Designing an antibody Fv against a Pseudomonas NPH3 domain-containing protein

The target was an NPH3 domain-containing protein from Pseudomonas, possibly a single domain of it: MIIPIQRLSPDTLQRLIEDFVSRDGTDNGDESTESQKVTRVRAELDAGSAVIYYDAEFSQCILAARDQVPPEMIRAWHEEQLS

Its site comprised an acid-rich loop, the flanking helices and a partly hydrophobic patch on nearby strands.

The starting antibody Fv was: VH: EVQLVESGGDLVKPGGSLKLSCAASRFYFSLYGMSWVRQTPDKRLEWVATIKSDGSKKYYPDSVKGRFTISRDNAKNTLYLQMSSLRSEDTAMYYCARIDSKSIGYWGQGTSVTVSS VL: DVVMTQTPLSLPVSLGDQASISCRSSQSLVDSDGNNYLHWYLQKPGQSPKVLMYKASNRFSGVSDRFSGSGSGTDFTLKISRVEAEDLGVYFCSQTYHSPLTFGAGTKLELK

H: and L: mark the binder's heavy and light chains, and target residues have no prefix. Numbering is sequential along each chain. All structures and outcomes were computed, and only experiments could confirm them.

The first mutant was H:L31->I + H:S101->K. The leucine touched R23, A64 and Q68, and the serine shared a backbone hydrogen bond with S22. It ranked about level with the start, which remained the running best. Lysine added a salt bridge to D19, but isoleucine lost a backbone bond to R23, so the effects may have cancelled.

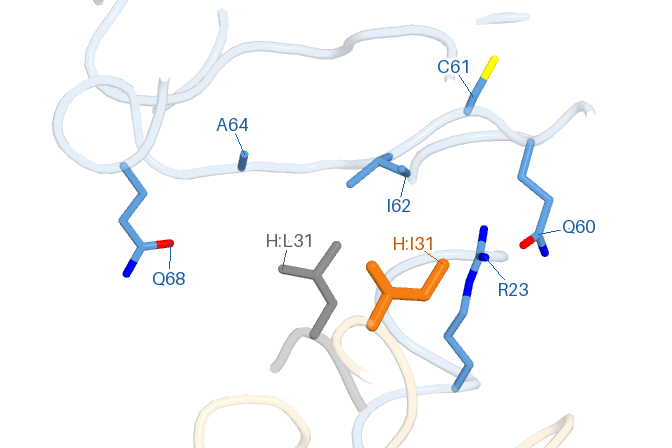
H:L31->I near R23, I62 and Q68, with the old side chain gray, the new one orange and target residues blue. Each close-up shows one of several predicted models, with close polar atoms joined by dashes; only those that persist from model to model count as bonds in the text.

H:Y28->K + H:S101->K paired the same lysine with replacement of a tyrosine that hydrogen-bonded to D55 and lay against F58 and I62. This was a better predicted binder and became the running best. The lysines formed salt bridges with D55 and D19, respectively, and H:K28 still touched F58 and I62. Lysine's greasy stem and positive tip probably suited this mixed surface.

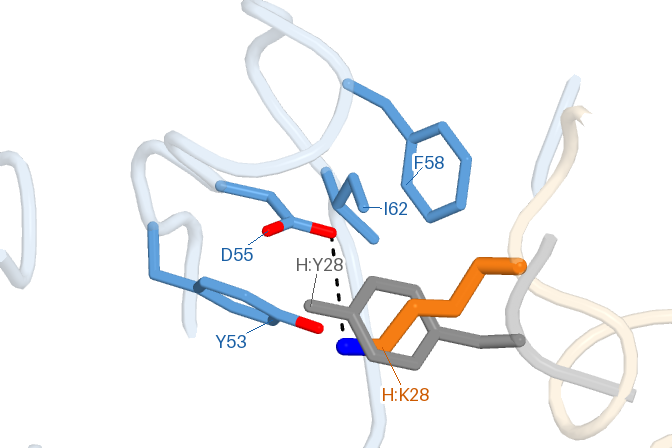
H:Y28->K beside D55, F58 and I62.

In H:L31->R + L:Y97->Q, the outgoing leucine touched R23, I62 and Q68, and the tyrosine's backbone bonded to G29. The mutant ranked worse. Arginine reached Y53 but put positive charge beside R23, a plausible penalty, while glutamine only grazed G29.

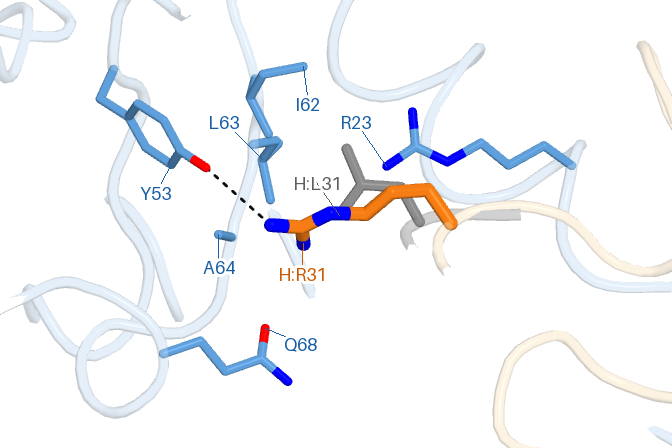
H:L31->R near R23, Y53 and I62.

Next came H:S103->Q + L:D33->H. The serine had brushed T26, and the aspartate had hydrogen-bonded to T33 and the S35 backbone. The calculation disfavored the pair. Glutamine added no contact, and histidine traded both bonds for one to the E31 backbone, apparently a poor exchange.

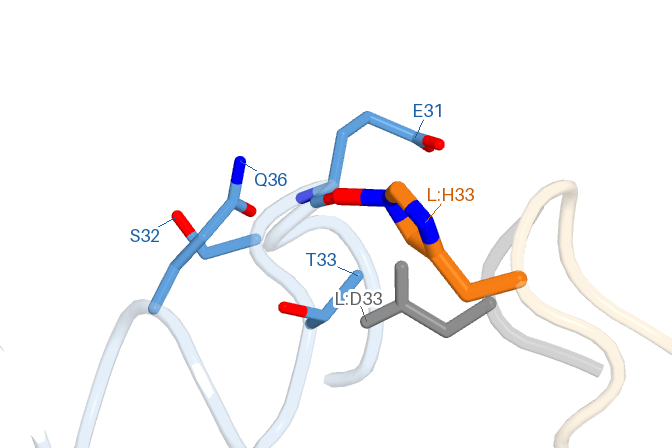
L:D33->H near E31 and T33, with the old binder overlaid on the new pose.

H:R26->D + L:D33->R replaced that aspartate again, along with an arginine at the fringe of F58. The result was a far poorer predicted binder. H:D26 stayed peripheral, and L:R33 rested on S35 without either hydrogen bond. Together, the two substitutions at L:33 suggested a preference for a small hydrogen-bond acceptor.

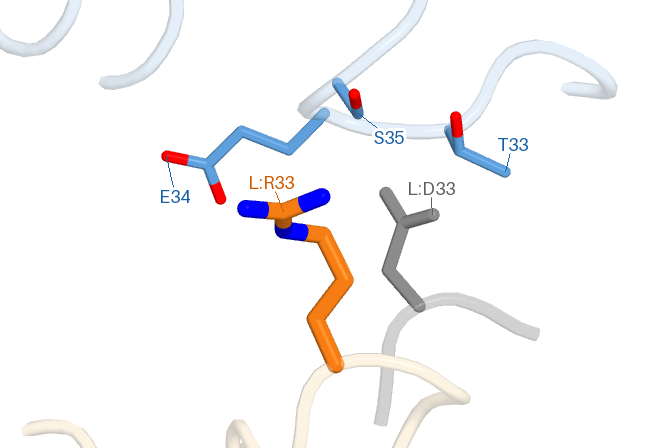
L:D33->R beside T33, E34 and S35.

H:K28->V + H:L31->Y altered the lysine paired with D55 and the leucine against R23, I62 and Q68. By the model, this mutant was less likely to bind. Tyrosine gained hydrogen bonds to Y53 and Q68, but valine touched only F58. Losing the salt bridge may have outweighed the gains.

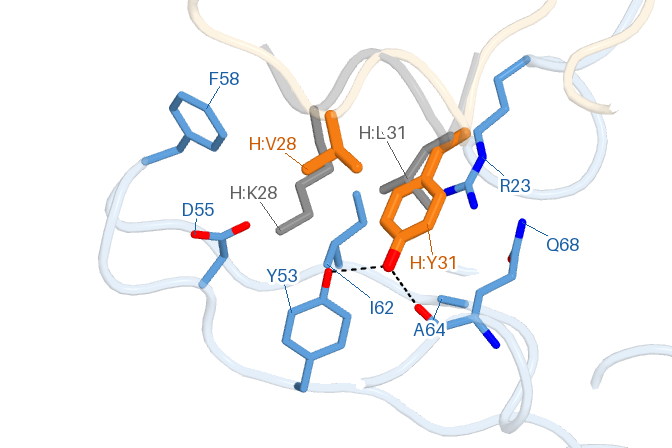
H:K28->V + H:L31->Y among Y53, D55, F58 and Q68.

In H:S53->R + H:K102->N, the serine had hydrogen-bonded to D24, while the lysine had held S22 and paired with D27 close to K37. The calculation favored this mutant, making it the running best. Arginine formed a salt bridge with D24, lay against F20 and bonded to its backbone. Asparagine kept the S22 backbone bond and reached E34. Either the fuller grip on D24 or reduced repulsion from K37 could have helped.

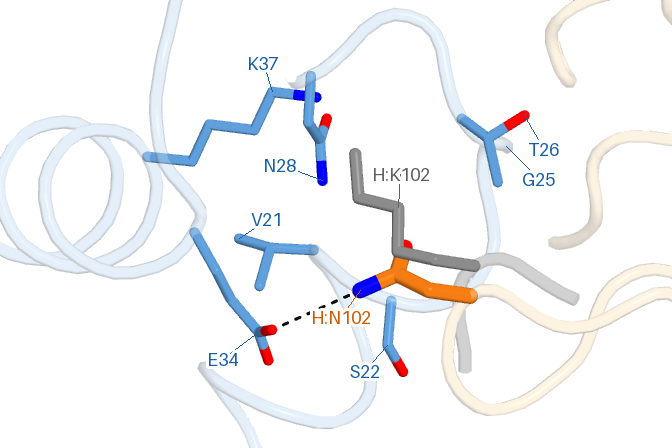
H:K102->N near S22, E34 and K37.

H:Y32->F + H:G33->V changed a tyrosine resting on R23 and a glycine bonded to the R23 backbone. It ranked far worse. Phenylalanine preserved the packing, whereas valine pressed on D24 and lost the backbone bond, suggesting little room for a branched side chain.

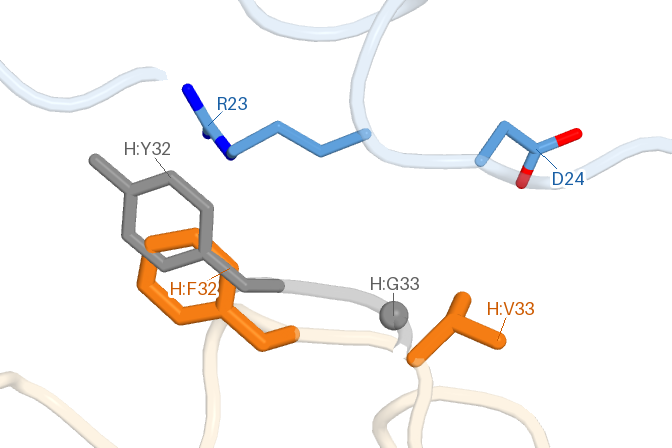
H:Y32->F + H:G33->V beside R23 and D24.

H:G33->S + H:R53->H replaced the same glycine and the arginine holding F20 and D24. This mutant was much less likely to bind, by the model. Serine kept the R23 bond and added one to D24. Histidine lacked both the salt bridge and the F20 backbone bond, which probably contributed to the drop.

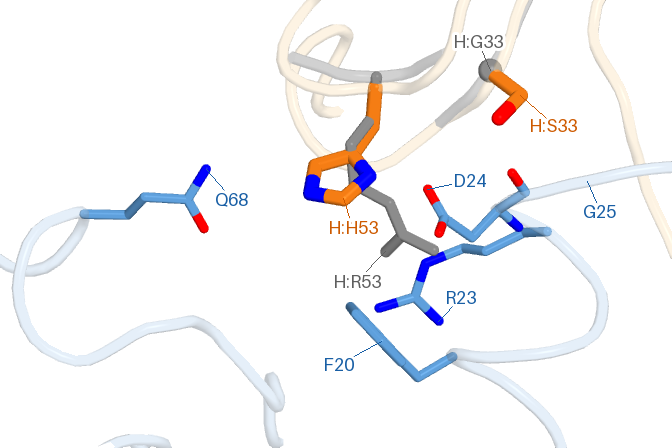
H:G33->S + H:R53->H near F20, R23 and D24.

H:R53->S + H:N102->P reverted that arginine and replaced the asparagine bonded to S22 and E34. It was strongly disfavored by the calculation. Serine still bonded to D24 but gave up the salt bridge and F20. Proline, which has no backbone NH to donate, made neither of asparagine's bonds. Both losses plausibly mattered.

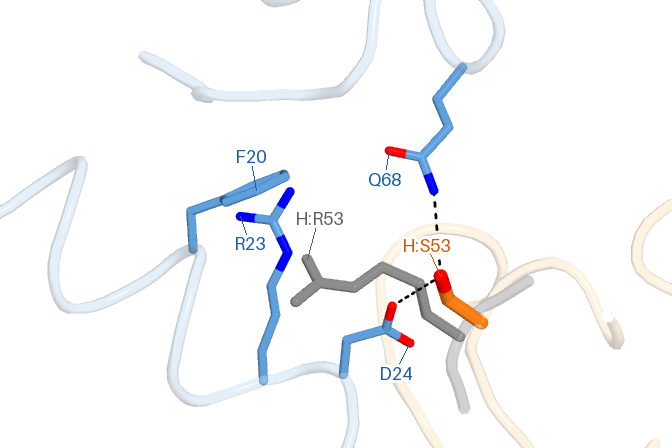
H:R53->S near F20 and D24.

In L:Y37->R + L:T96->A, the tyrosine had hydrogen-bonded to E34 and the threonine had skimmed T26. The pair ranked better and was carried forward as the running best. Both new residues only brushed the loop around T26 and D27, while H:N102 gained a bond to D27. Extra positive charge near an acidic loop may have helped, but the contacts gave no clear explanation.

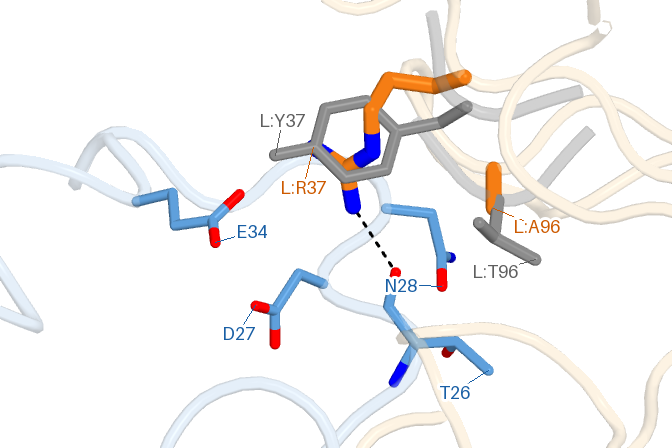
L:Y37->R + L:T96->A near T26, D27 and E34.

H:G33->W + H:R53->F put aromatic rings in place of the glycine at R23 and the arginine at F20 and D24. A much poorer predicted binder resulted. Tryptophan lay on D24 and G25 without the R23 bond, and phenylalanine found no lasting contact. Bulk seemed no substitute for the polar bonds.

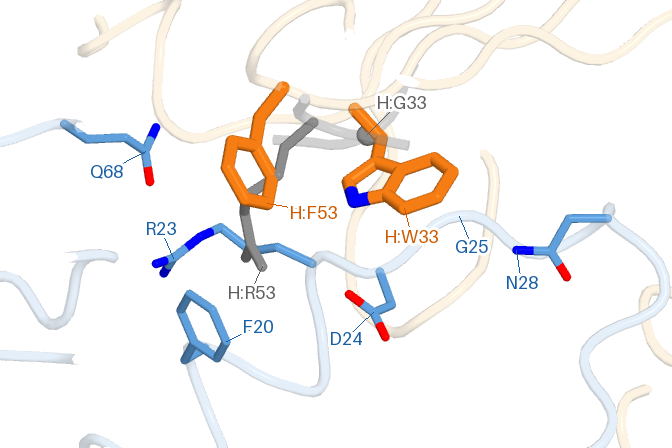
H:G33->W + H:R53->F near F20, R23, D24 and G25.

H:R26->L + H:G33->S changed the arginine that grazed F58 and the glycine bonded to R23. This one ranked worse. Leucine remained peripheral. Serine added hydrogen bonds, but H:R53 lost its backbone bond to D24, hinting that even a small side chain disturbed the local fit.

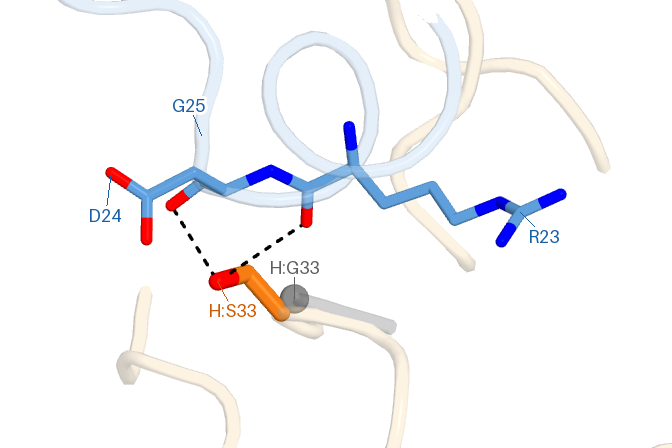
H:G33->S beside R23, D24 and G25.

In H:Y32->E + L:P100->E, the tyrosine had leaned on R23 and the proline had lightly touched N28. The calculation showed no real preference, so the running best stood. Each glutamate made much the same contact as its predecessor, with no salt bridge to R23, suggesting tolerant positions.

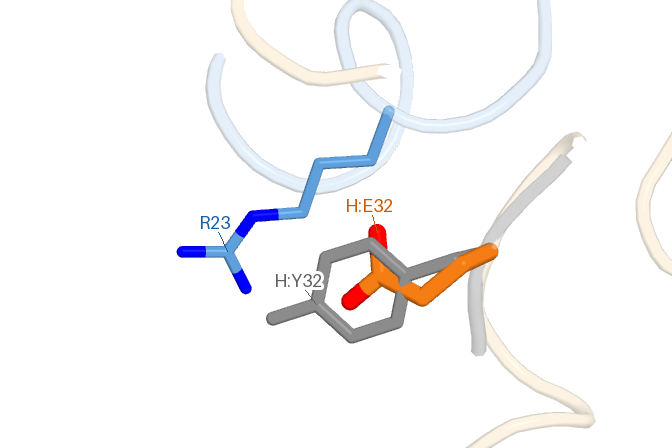
H:Y32->E beside R23.

H:S103->Y + L:K55->G replaced a serine at the edge of T26 and a lysine paired with E34. The model rated it far less likely to bind. Neither new residue held a contact, and H:K101 also lost its pairing with D19. The missing salt bridges were the likely cause.

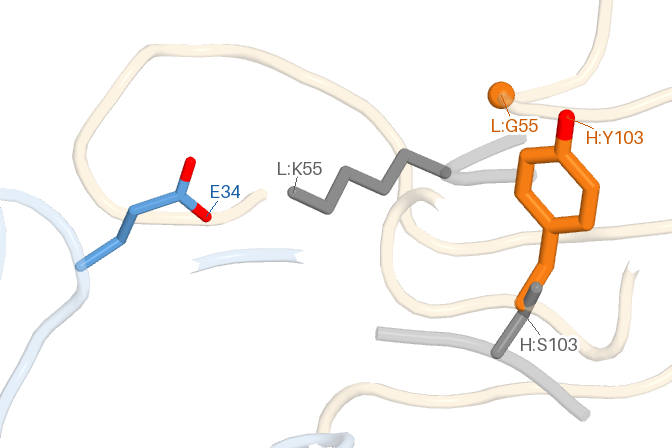
H:S103->Y + L:K55->G, shown with E34.

H:G33->R + L:A96->N changed the glycine bonded to R23 and the alanine skirting T26, D27 and N28. It ranked far worse. Arginine gained a salt bridge to D24, and asparagine settled against T26 and D27, but the backbone bonds from H:33 to R23 and H:R53 to D24 disappeared. Matching charge apparently could not offset crowding.

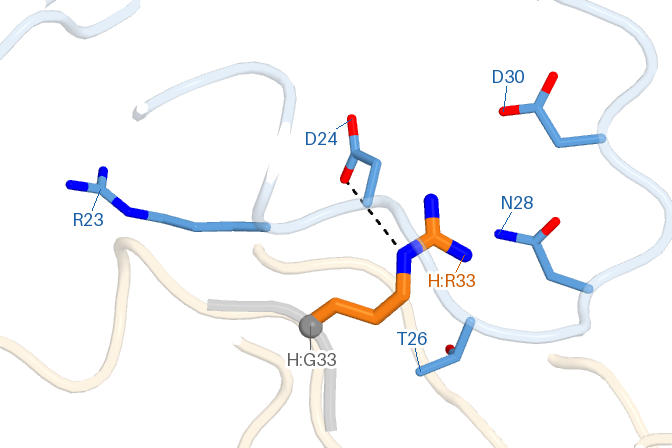
H:G33->R near R23, D24 and T26.

The best design overall, a far better predicted binder than the start, carried H:Y28->K + H:S53->R + H:S101->K + H:K102->N + L:Y37->R + L:T96->A. Its interface was modelled with confidence, and its sequence was: VH: EVQLVESGGDLVKPGGSLKLSCAASRFKFSLYGMSWVRQTPDKRLEWVATIKRDGSKKYYPDSVKGRFTISRDNAKNTLYLQMSSLRSEDTAMYYCARIDKNSIGYWGQGTSVTVSS VL: DVVMTQTPLSLPVSLGDQASISCRSSQSLVDSDGNNRLHWYLQKPGQSPKVLMYKASNRFSGVSDRFSGSGSGTDFTLKISRVEAEDLGVYFCSQAYHSPLTFGAGTKLELK

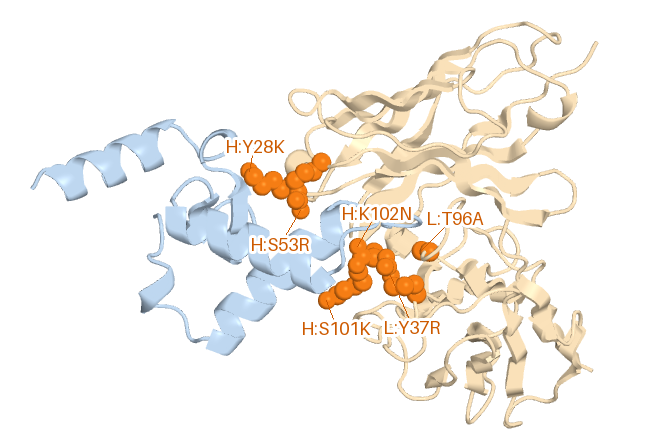
The final complex, with the target pale blue, the binder pale orange and side chains that differ from the start as orange spheres.

Because changes came in pairs, the lessons for single positions remained inferences. The predictions favored long, positive side chains facing the target's acids: H:R53 at D24, H:K101 at D19 and L:K55 at E34. They also favored H:K28 against F58 and I62, although its D55 salt bridge was absent from the final model, and the combination of L:R37 and L:A96 near the loop. Backbone bonds ran through the center, from H:G33 to R23 and from H:K101 and the neutral, polar H:N102 to S22, while the short, acidic L:D33 held S35.

The predictions argued against any side chain at H:33, even one that added contacts. Other features to avoid, by the model, were arginine at H:31 beside R23, proline at H:102, larger or basic residues at L:33, and loss of the salt bridges to D24 and E34.